# Nanobody variants against a DNA-binding protein

The target is a DNA-binding protein.

Target sequence: MVKDNETVIQEFNELVNMSASELEQWLKSEDSTSSGWSKDDGSGETVGHDSGRKIIEILKKNPKKDPEGYEQDDIDHMRKVVAYCKRHLAQEEKAKKDTDSKSYKSLKNWGHDALKA

Starting nanobody sequence: EVQLVESGGGLVQPGGSLRLSCAASGFTFVISNISWVRQAPGKGLEWIGRIWYSDYTRYNPSLKSLVTISRDNSKNTLYLQMNSLRAEDTATYYCAKTGRGVTSSASDVNALAYWGQGTTVTVSS

Co-folded model of the target and the binder:
């Protein structure tokens, strides 16, 4: 079921608890690239890593999180981030307890640091 | 009344550089995202790039090596720096913005509601 844009924006800003600079630093690490599915475009980038880059752009474009300051392409990606985070947090109890797990690392690629929640 | 006024156009030699200005009034510039667009004679509109109120910029991939957008909030002014100009860069250059509450892709020129009058750049020997 598709949620309206206002709800998606609110949930994105609640679930994405890493700053643009924190996520940028994380995406440079080897741990961020060791998990996730590769994109089918020859780049070698994972789906999660690509998502993290898009999140950084969203955060840098609208640092005040003005609800009217998002483009539709941004909102479309925010919807995917919300869906991803909600699904994985509901199913990944052990990921919250283990910073070495792929589940923990994958959530960080999507802007959610389980230790900050 | 939203007003956007471009200036700085003129005749320039191939390989030259030019900086265009866009003076803004009638809205709160410091919280606004503004785009540059151009139209070559007899051609359609071509998105150049956008600068967000945070100073984040995004460019048309085909132009990004040639252009830089900046802003000066103390002067309510947007700038377009163009380098290594070529004959195909001959165009009228506009600054433009969306209306209130409009969400669209940054490259979607059809979403831009407020336009300046344009300033003409001619690149010729």
């Amino acid at each position: 079921m598709v949620k309206d844009n206002e709800t998606v924006i609110q949930e994105f800003n609640e679930l994405v608890n890493m700053s643009a600079s924190e996520l940028e630093q994380w995406l440079k690490s080897e741990d961020s690239t060791s998990s996730g599915w590769s994109k089918d475009d020859g780049s070698g980038e994972t789906v999660g890593h690509d998502s993290g880059r898009k999140i950084i752009e969203i955060l840098k474009k609208n640092p005040k999180k003005d609800p009217e300051g998002y483009e539709q392409d941004d909102i479309d990606h925010m919807r995917k981030v919300v869906a991803y985070c909600k699904r994985h947090l509901a199913q990944e109890e052990k990921a919250k307890k283990d910073t070495d797990s792929k589940s923990y690392k994958s959530l960080k690629n999507w802007g959610h640091d389980a230790l900050k929640a | 009344e939203v007003q956007l006024v471009e200036s700085g156009g003129g005749l320039v030699q191939p390989g030259g550089s030019l900086r265009l200005s866009c003076a803004a009034s009638g809205f709160t510039f410091v919280i606004s995202n503004i785009s540059w667009v151009r139209q070559a004679p007899g051609k359609g509109l071509e998105w150049i790039g956008r600068i967000w109120y945070s100073d984040y910029t995004r460019y048309n991939p085909s132009l990004k090596s040639l252009v830089t957008i900046s802003r000066d909030n103390s002067k309510n002014t947007l700038y377009l720096q163009m380098n290594s100009l070529r004959a195909e860069d001959t165009a009228t250059y506009y600054c433009a913005k969306t209306g209130r509450g409009v969400t669209s892709s940054a490259s979607d020129v059809n979403a831009l509601a407020y336009w300046g009058q344009g300033t003409t750049v001619t690149v010729s020997s």

All structures and outcomes here come from computation, and none has been measured by experiment.

## CDR2 and the target stretch from K60 to K64

The first variant changes the binder's Y to N at position 53 (numbered sequentially along each chain). In the starting design, which serves as the baseline, this CDR2 tyrosine rests against target N62, P63 and K64 and hydrogen bonds to N62 and the K64 backbone. The variant is predicted to be a weaker binder than the baseline. It cannot be placed reliably on the target, so its contacts are unknown. Asparagine can form hydrogen bonds, but probably lacks the reach and surface to cover this target loop.

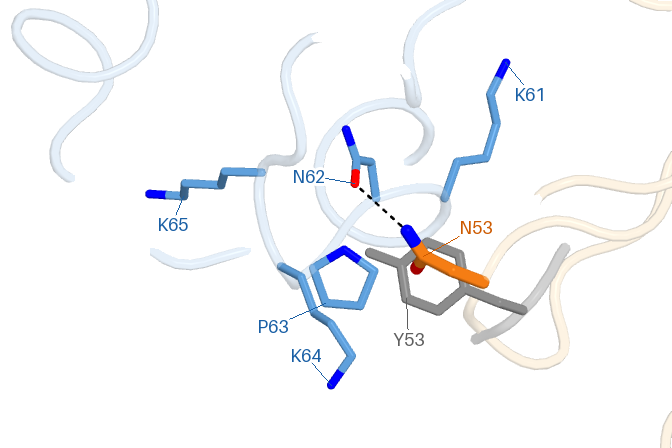
Y to N at binder position 53, with the old side chain in gray, the new one in orange and target residues K61 to K65 in blue. The close-ups each come from a single predicted structure, whose polar contacts are dashed; only those that persist from model to model count as bonds in the text.

The next edit, Y to W at position 53, offers the same target loop a larger ring in place of the tyrosine. Predicted affinity after this edit is reduced, and no dependable binding geometry emerges. Aromatic character alone seems insufficient: tryptophan has a different shape and lacks the tyrosine hydroxyl.

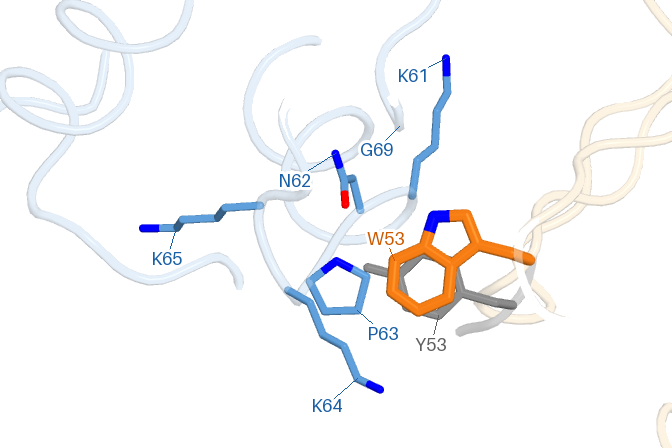
Y to W at position 53, beside target K61 to K65 and G69.

Binder S54 hydrogen bonds to the backbone of target K60 and K61 and lies against P63. With S to R at position 54, predicted affinity goes down. The modelled complex is too uncertain to show new contacts, but a long arginine plausibly fits poorly so near the target backbone, and it brings positive charge toward lysines.

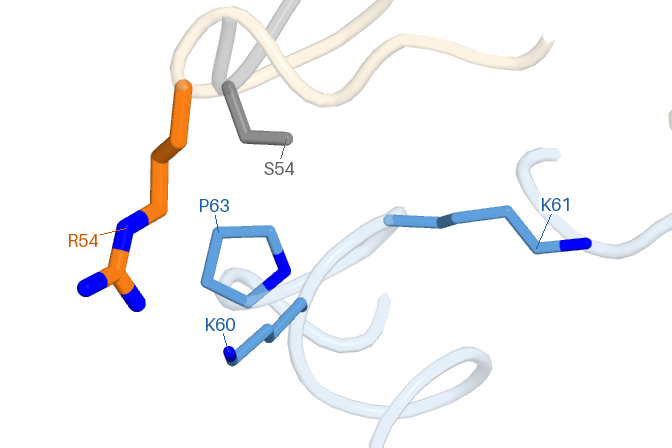
S to R at position 54, laid onto the baseline pose near target K60, K61 and P63.

S to T at position 54 keeps a hydroxyl where serine meets the target backbone and adds a methyl group. This variant is expected to bind more weakly than the baseline. Its placement is also unresolved. Taken with arginine, it suggests that the site has little room for anything larger than serine.

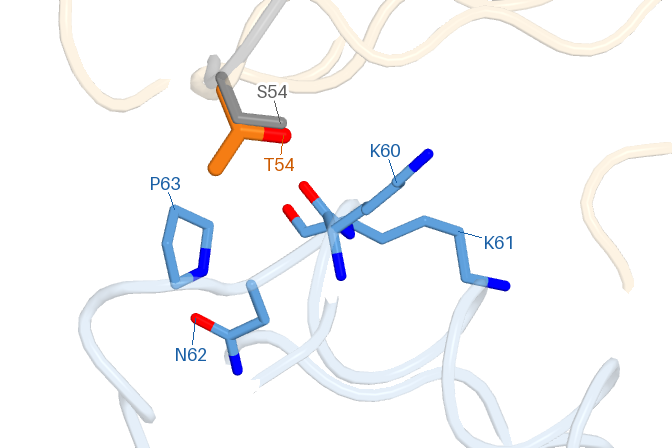
S to T at position 54, laid onto the baseline pose near target K60 to P63.

Y to A at position 53 trims the side chain that covers target N62, P63 and K64 to a methyl group. Computed affinity after the edit is lower, and the binder finds no well-defined position. Losing both the ring's packing and its hydrogen bonds is the likely cause. The starting design remains the baseline.

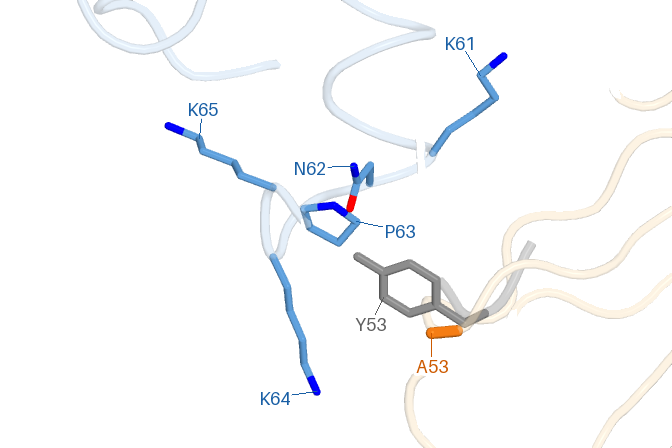
Y to A at position 53, with target K61 to K65.

## CDR1 and the neighbouring CDR2 contacts

I to E at position 31 replaces a CDR1 residue that has no persistent contact with the target. Predicted affinity goes up. Binder E31 makes no lasting contact either, although binder T103 in CDR3 now packs against target Q72. The contacts do not clearly explain the gain; one possibility is a longer-range attraction between the glutamate and target lysines such as K64. The edit is carried forward into a new baseline.

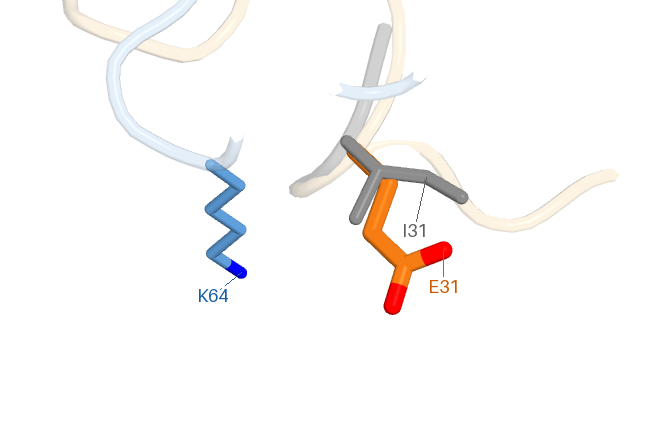
I to E at position 31, shown with target K64.

W to E at position 52 alters the CDR2 ring that lies against target K61 and E71. The variant is predicted to be a far weaker binder than the baseline. No trustworthy arrangement of the complex is found. Glutamate probably fails to replace the flat packing surface of a ring, and its charge may be repelled by target E71.

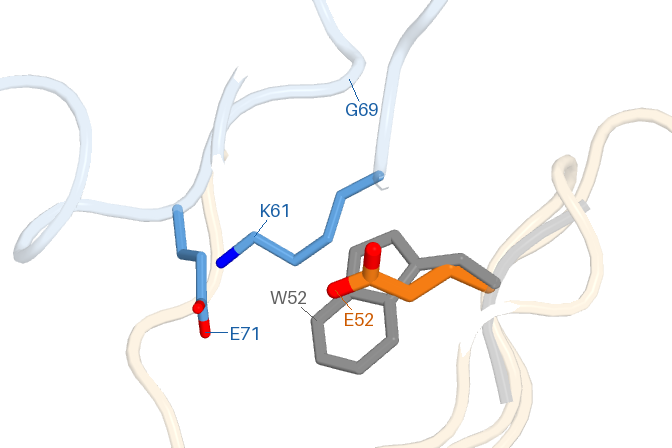
W to E at position 52, laid onto the baseline pose near target K61, G69 and E71.

Y to T at position 53 puts a short, branched alcohol where tyrosine spans target N62 to K64. Modelled affinity after this edit is greatly reduced, and the binding mode is unclear. A hydroxyl held so close to the binder's backbone presumably cannot reach the partners that tyrosine reaches.

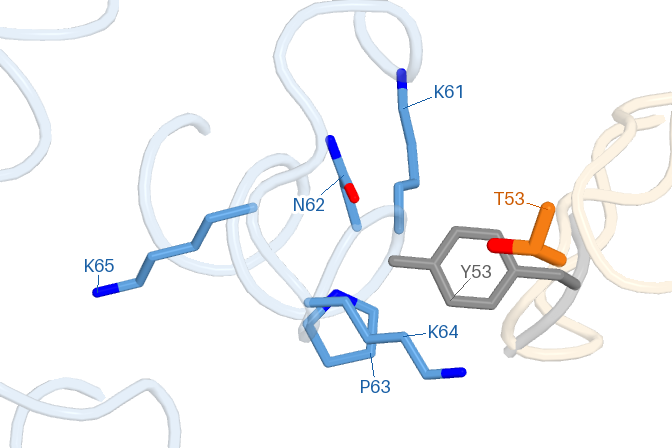
Y to T at position 53, beside target K61 to K65.

Binder N33, in CDR1, does not consistently touch the target. For N to Y at position 33, predicted affinity falls sharply. There is no reliable structure from which to read a cause. The bulky ring may crowd the interface or disturb the adjacent binder loops, since a residue without direct contacts can still occupy a tight space.

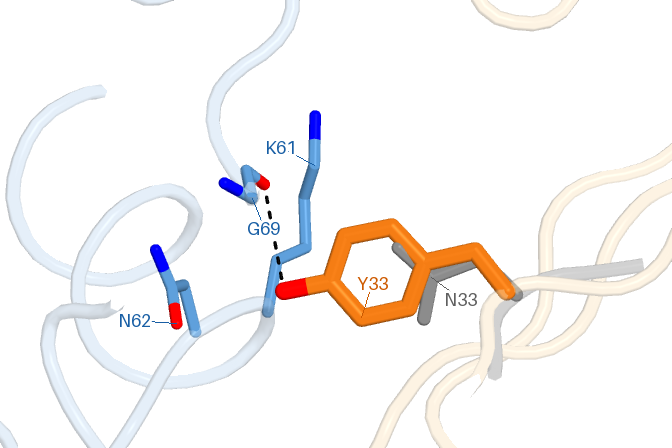
N to Y at position 33, with target K61, N62 and G69.

S to R at position 54 is now made on the baseline that carries E31, again removing the serine bonded to the backbone of target K60 and K61. This variant is expected to bind much more weakly than the baseline. Its position on the target is once more uncertain. The edit in CDR1 apparently does nothing to make room for arginine here.

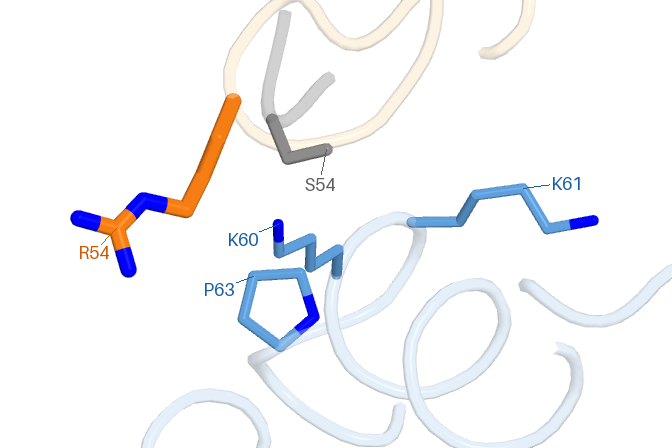
S to R at position 54, superimposed on the baseline pose with target K60, K61 and P63.

## CDR3 and CDR2 among the target's charged residues

T to I at position 103 makes a CDR3 side chain more hydrophobic where, in this baseline, it leans on target E71 and Q72. Predicted affinity after the edit is essentially unchanged. The isoleucine keeps those contacts and also reaches target I75. The extra packing may be too small to matter, or may be offset by the lost hydroxyl in polar surroundings. The baseline keeps T103.

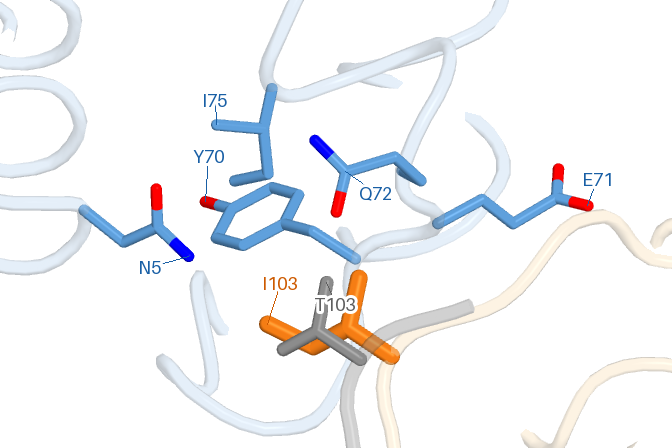
T to I at position 103, among target N5, Y70, E71, Q72 and I75.

Y to N at position 53, now in the presence of binder E31, again takes away the ring lying along target N62, P63 and K64. Predicted affinity drops steeply, and no convincing complex is modelled. The dependence on tyrosine appears to carry over to this baseline.

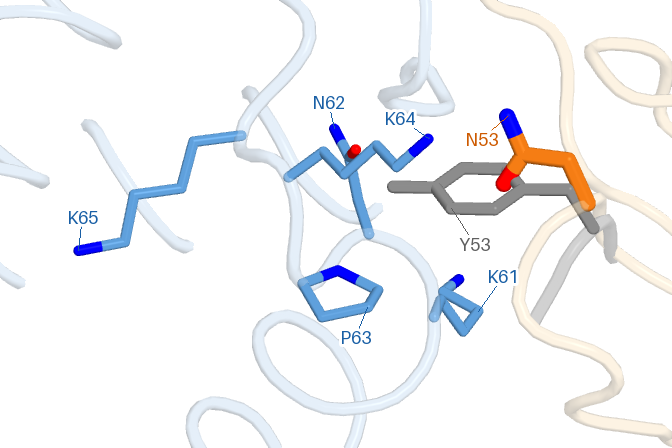
Y to N at position 53 in the E31 binder, with target K61 to K65.

R to K at position 58 changes a CDR2 residue that forms a salt bridge with target E71 while sitting near the positive charge of target K61. The variant is predicted to be a stronger binder than the baseline. Lysine has the same salt bridge and the same like-charged neighbour, so the contacts leave the difference unexplained. Its smaller charged group may settle more easily between these residues. The baseline now carries E31 and K58.

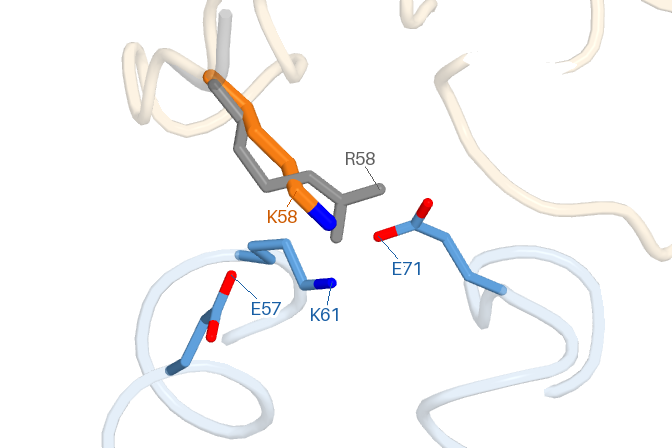
R to K at position 58, near target E57, K61 and E71.

Y to V at position 56 shortens a CDR2 side chain that lies across the target's helical residues E57, K60 and K61. Computed affinity after this edit is much lower. Valine still touches target K60 and K61 but no longer reaches E57. The broad ring probably matters because it covers the long side chains of this helix more fully.

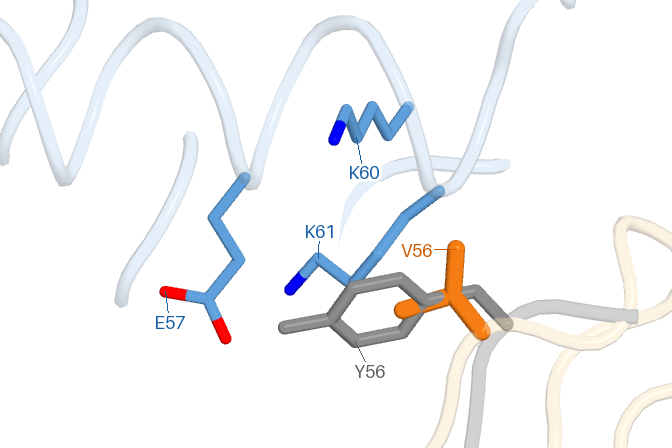
Y to V at position 56, against target E57, K60 and K61.

In this baseline, binder R100 in CDR3 only grazes target E68. With R to Y at position 100, predicted affinity goes down. Tyrosine makes similarly marginal contact, so direct packing does not account for the loss. A plausible reason is that arginine's positive charge attracts target E68 and nearby D66 even without close contact.

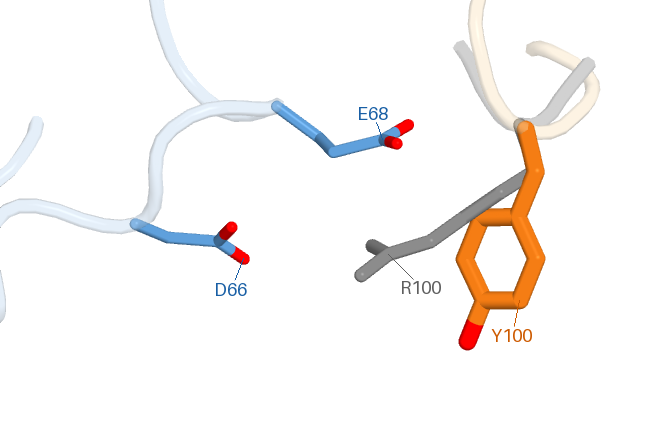
R to Y at position 100, with target D66 and E68.

## The aromatic pair in CDR2

Y to P at position 53 exchanges the tyrosine that engages target N62 to K64 for a residue that constrains the backbone. The variant is expected to bind far more weakly than the baseline. Its contacts cannot be assigned with confidence. Proline lacks both the aromatic ring and the hydroxyl, and it may also distort CDR2.

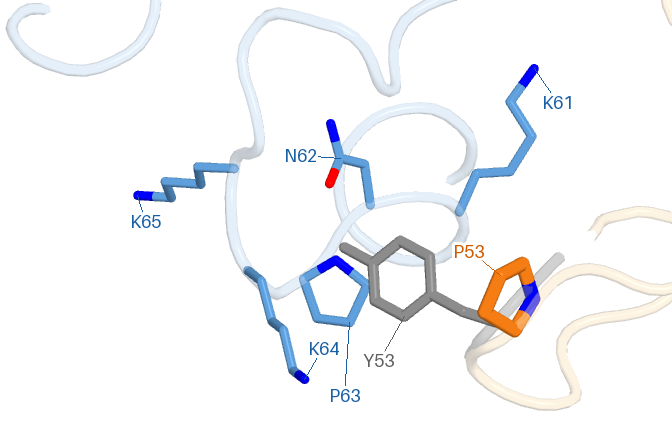
Y to P at position 53, beside target K61 to K65.

Y to N at position 53 is next applied to the binder carrying both E31 and K58, whose tyrosine still packs and hydrogen bonds along the same target loop. Modelled affinity after the edit is reduced. This time the complex can be read: the asparagine merely brushes target K61, and the contacts with N62, P63 and K64 are gone. This supports the inference that a short polar side chain cannot span the distance.

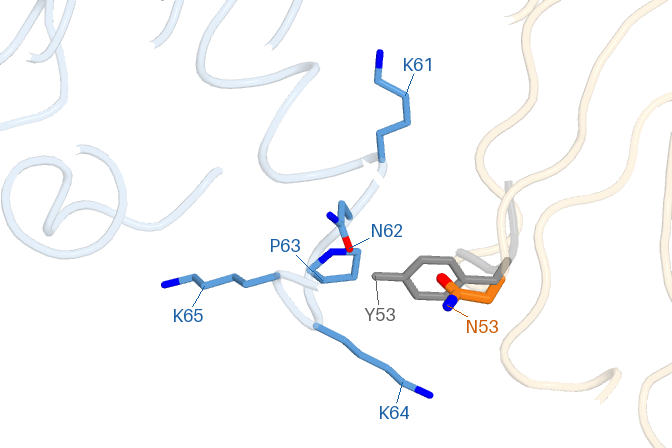
Y to N at position 53 in the binder with E31 and K58, shown with target K61 to K65.

W to Y at position 52 puts a smaller, hydroxyl-bearing ring where tryptophan rests on target K61 and E71. Predicted affinity goes up. Tyrosine preserves that packing and adds a hydrogen bond to target E71. Nearby, binder R50 gains a salt bridge to target E71, and binder K58 gains packing against target E57 and a salt bridge to D73.

Some hydrogen bonds are lost: from binder S54 to the target K61 backbone, and from the backbones of binder G101 and A106 to target E68 and E71, respectively. The likely advantage is that tyrosine keeps the ring that glutamate lacked while pairing with target E71, although the surrounding rearrangement may contribute. The edit is kept.

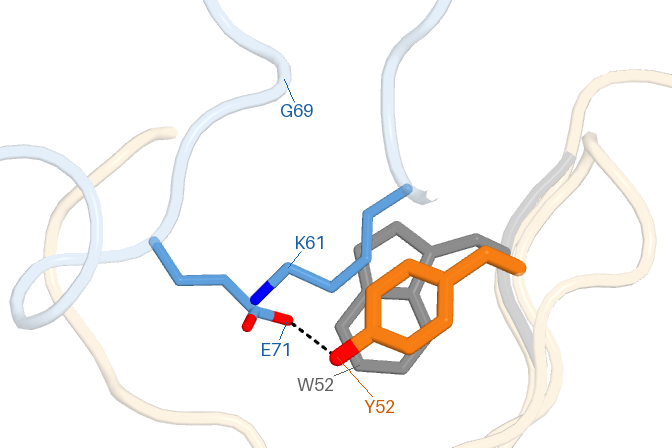
W to Y at position 52, with target K61, G69 and E71.

## The whole interface

The best design overall combines I to E at position 31, W to Y at position 52 and R to K at position 58. It is predicted to bind far better than the starting design, and its interface is modelled with confidence.

Final nanobody sequence: EVQLVESGGGLVQPGGSLRLSCAASGFTFVESNISWVRQAPGKGLEWIGRIYYSDYTKYNPSLKSLVTISRDNSKNTLYLQMNSLRAEDTATYYCAKTGRGVTSSASDVNALAYWGQGTTVTVSS

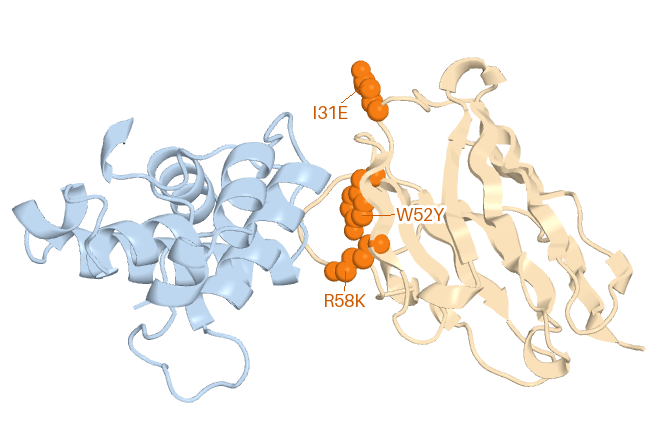
The final complex, with the target in pale blue, the binder in pale orange and the side chains that differ from the start as orange spheres.

The predictions favor a binder whose CDR2 carries most of the interface, laying aromatic rings over a charged surface of helices and loops. Position 53 calls for tyrosine, which packs along target N62 to K64 and hydrogen bonds there. Position 54 suits a small serine against the target K60 backbone and P63. Position 56 benefits from a broad ring across target E57, K60 and K61. At position 52, tyrosine is the best of the residues compared, combining packing with a hydrogen bond to target E71.

Around these rings, the predictions favor complementary charge. In the final model, binder R50 pairs with target E71, binder K58 with target E57 and D73, and binder R100 with target E68, although position 50 is never varied. Glutamate is preferred to isoleucine at position 31 despite making no stable contact, while a more hydrophobic residue at position 103 brings no clear benefit.

The predictions argue against replacing binder Y53, enlarging S54, shrinking Y56 to valine, placing glutamate at position 52, or introducing tyrosine at position 33 or 100.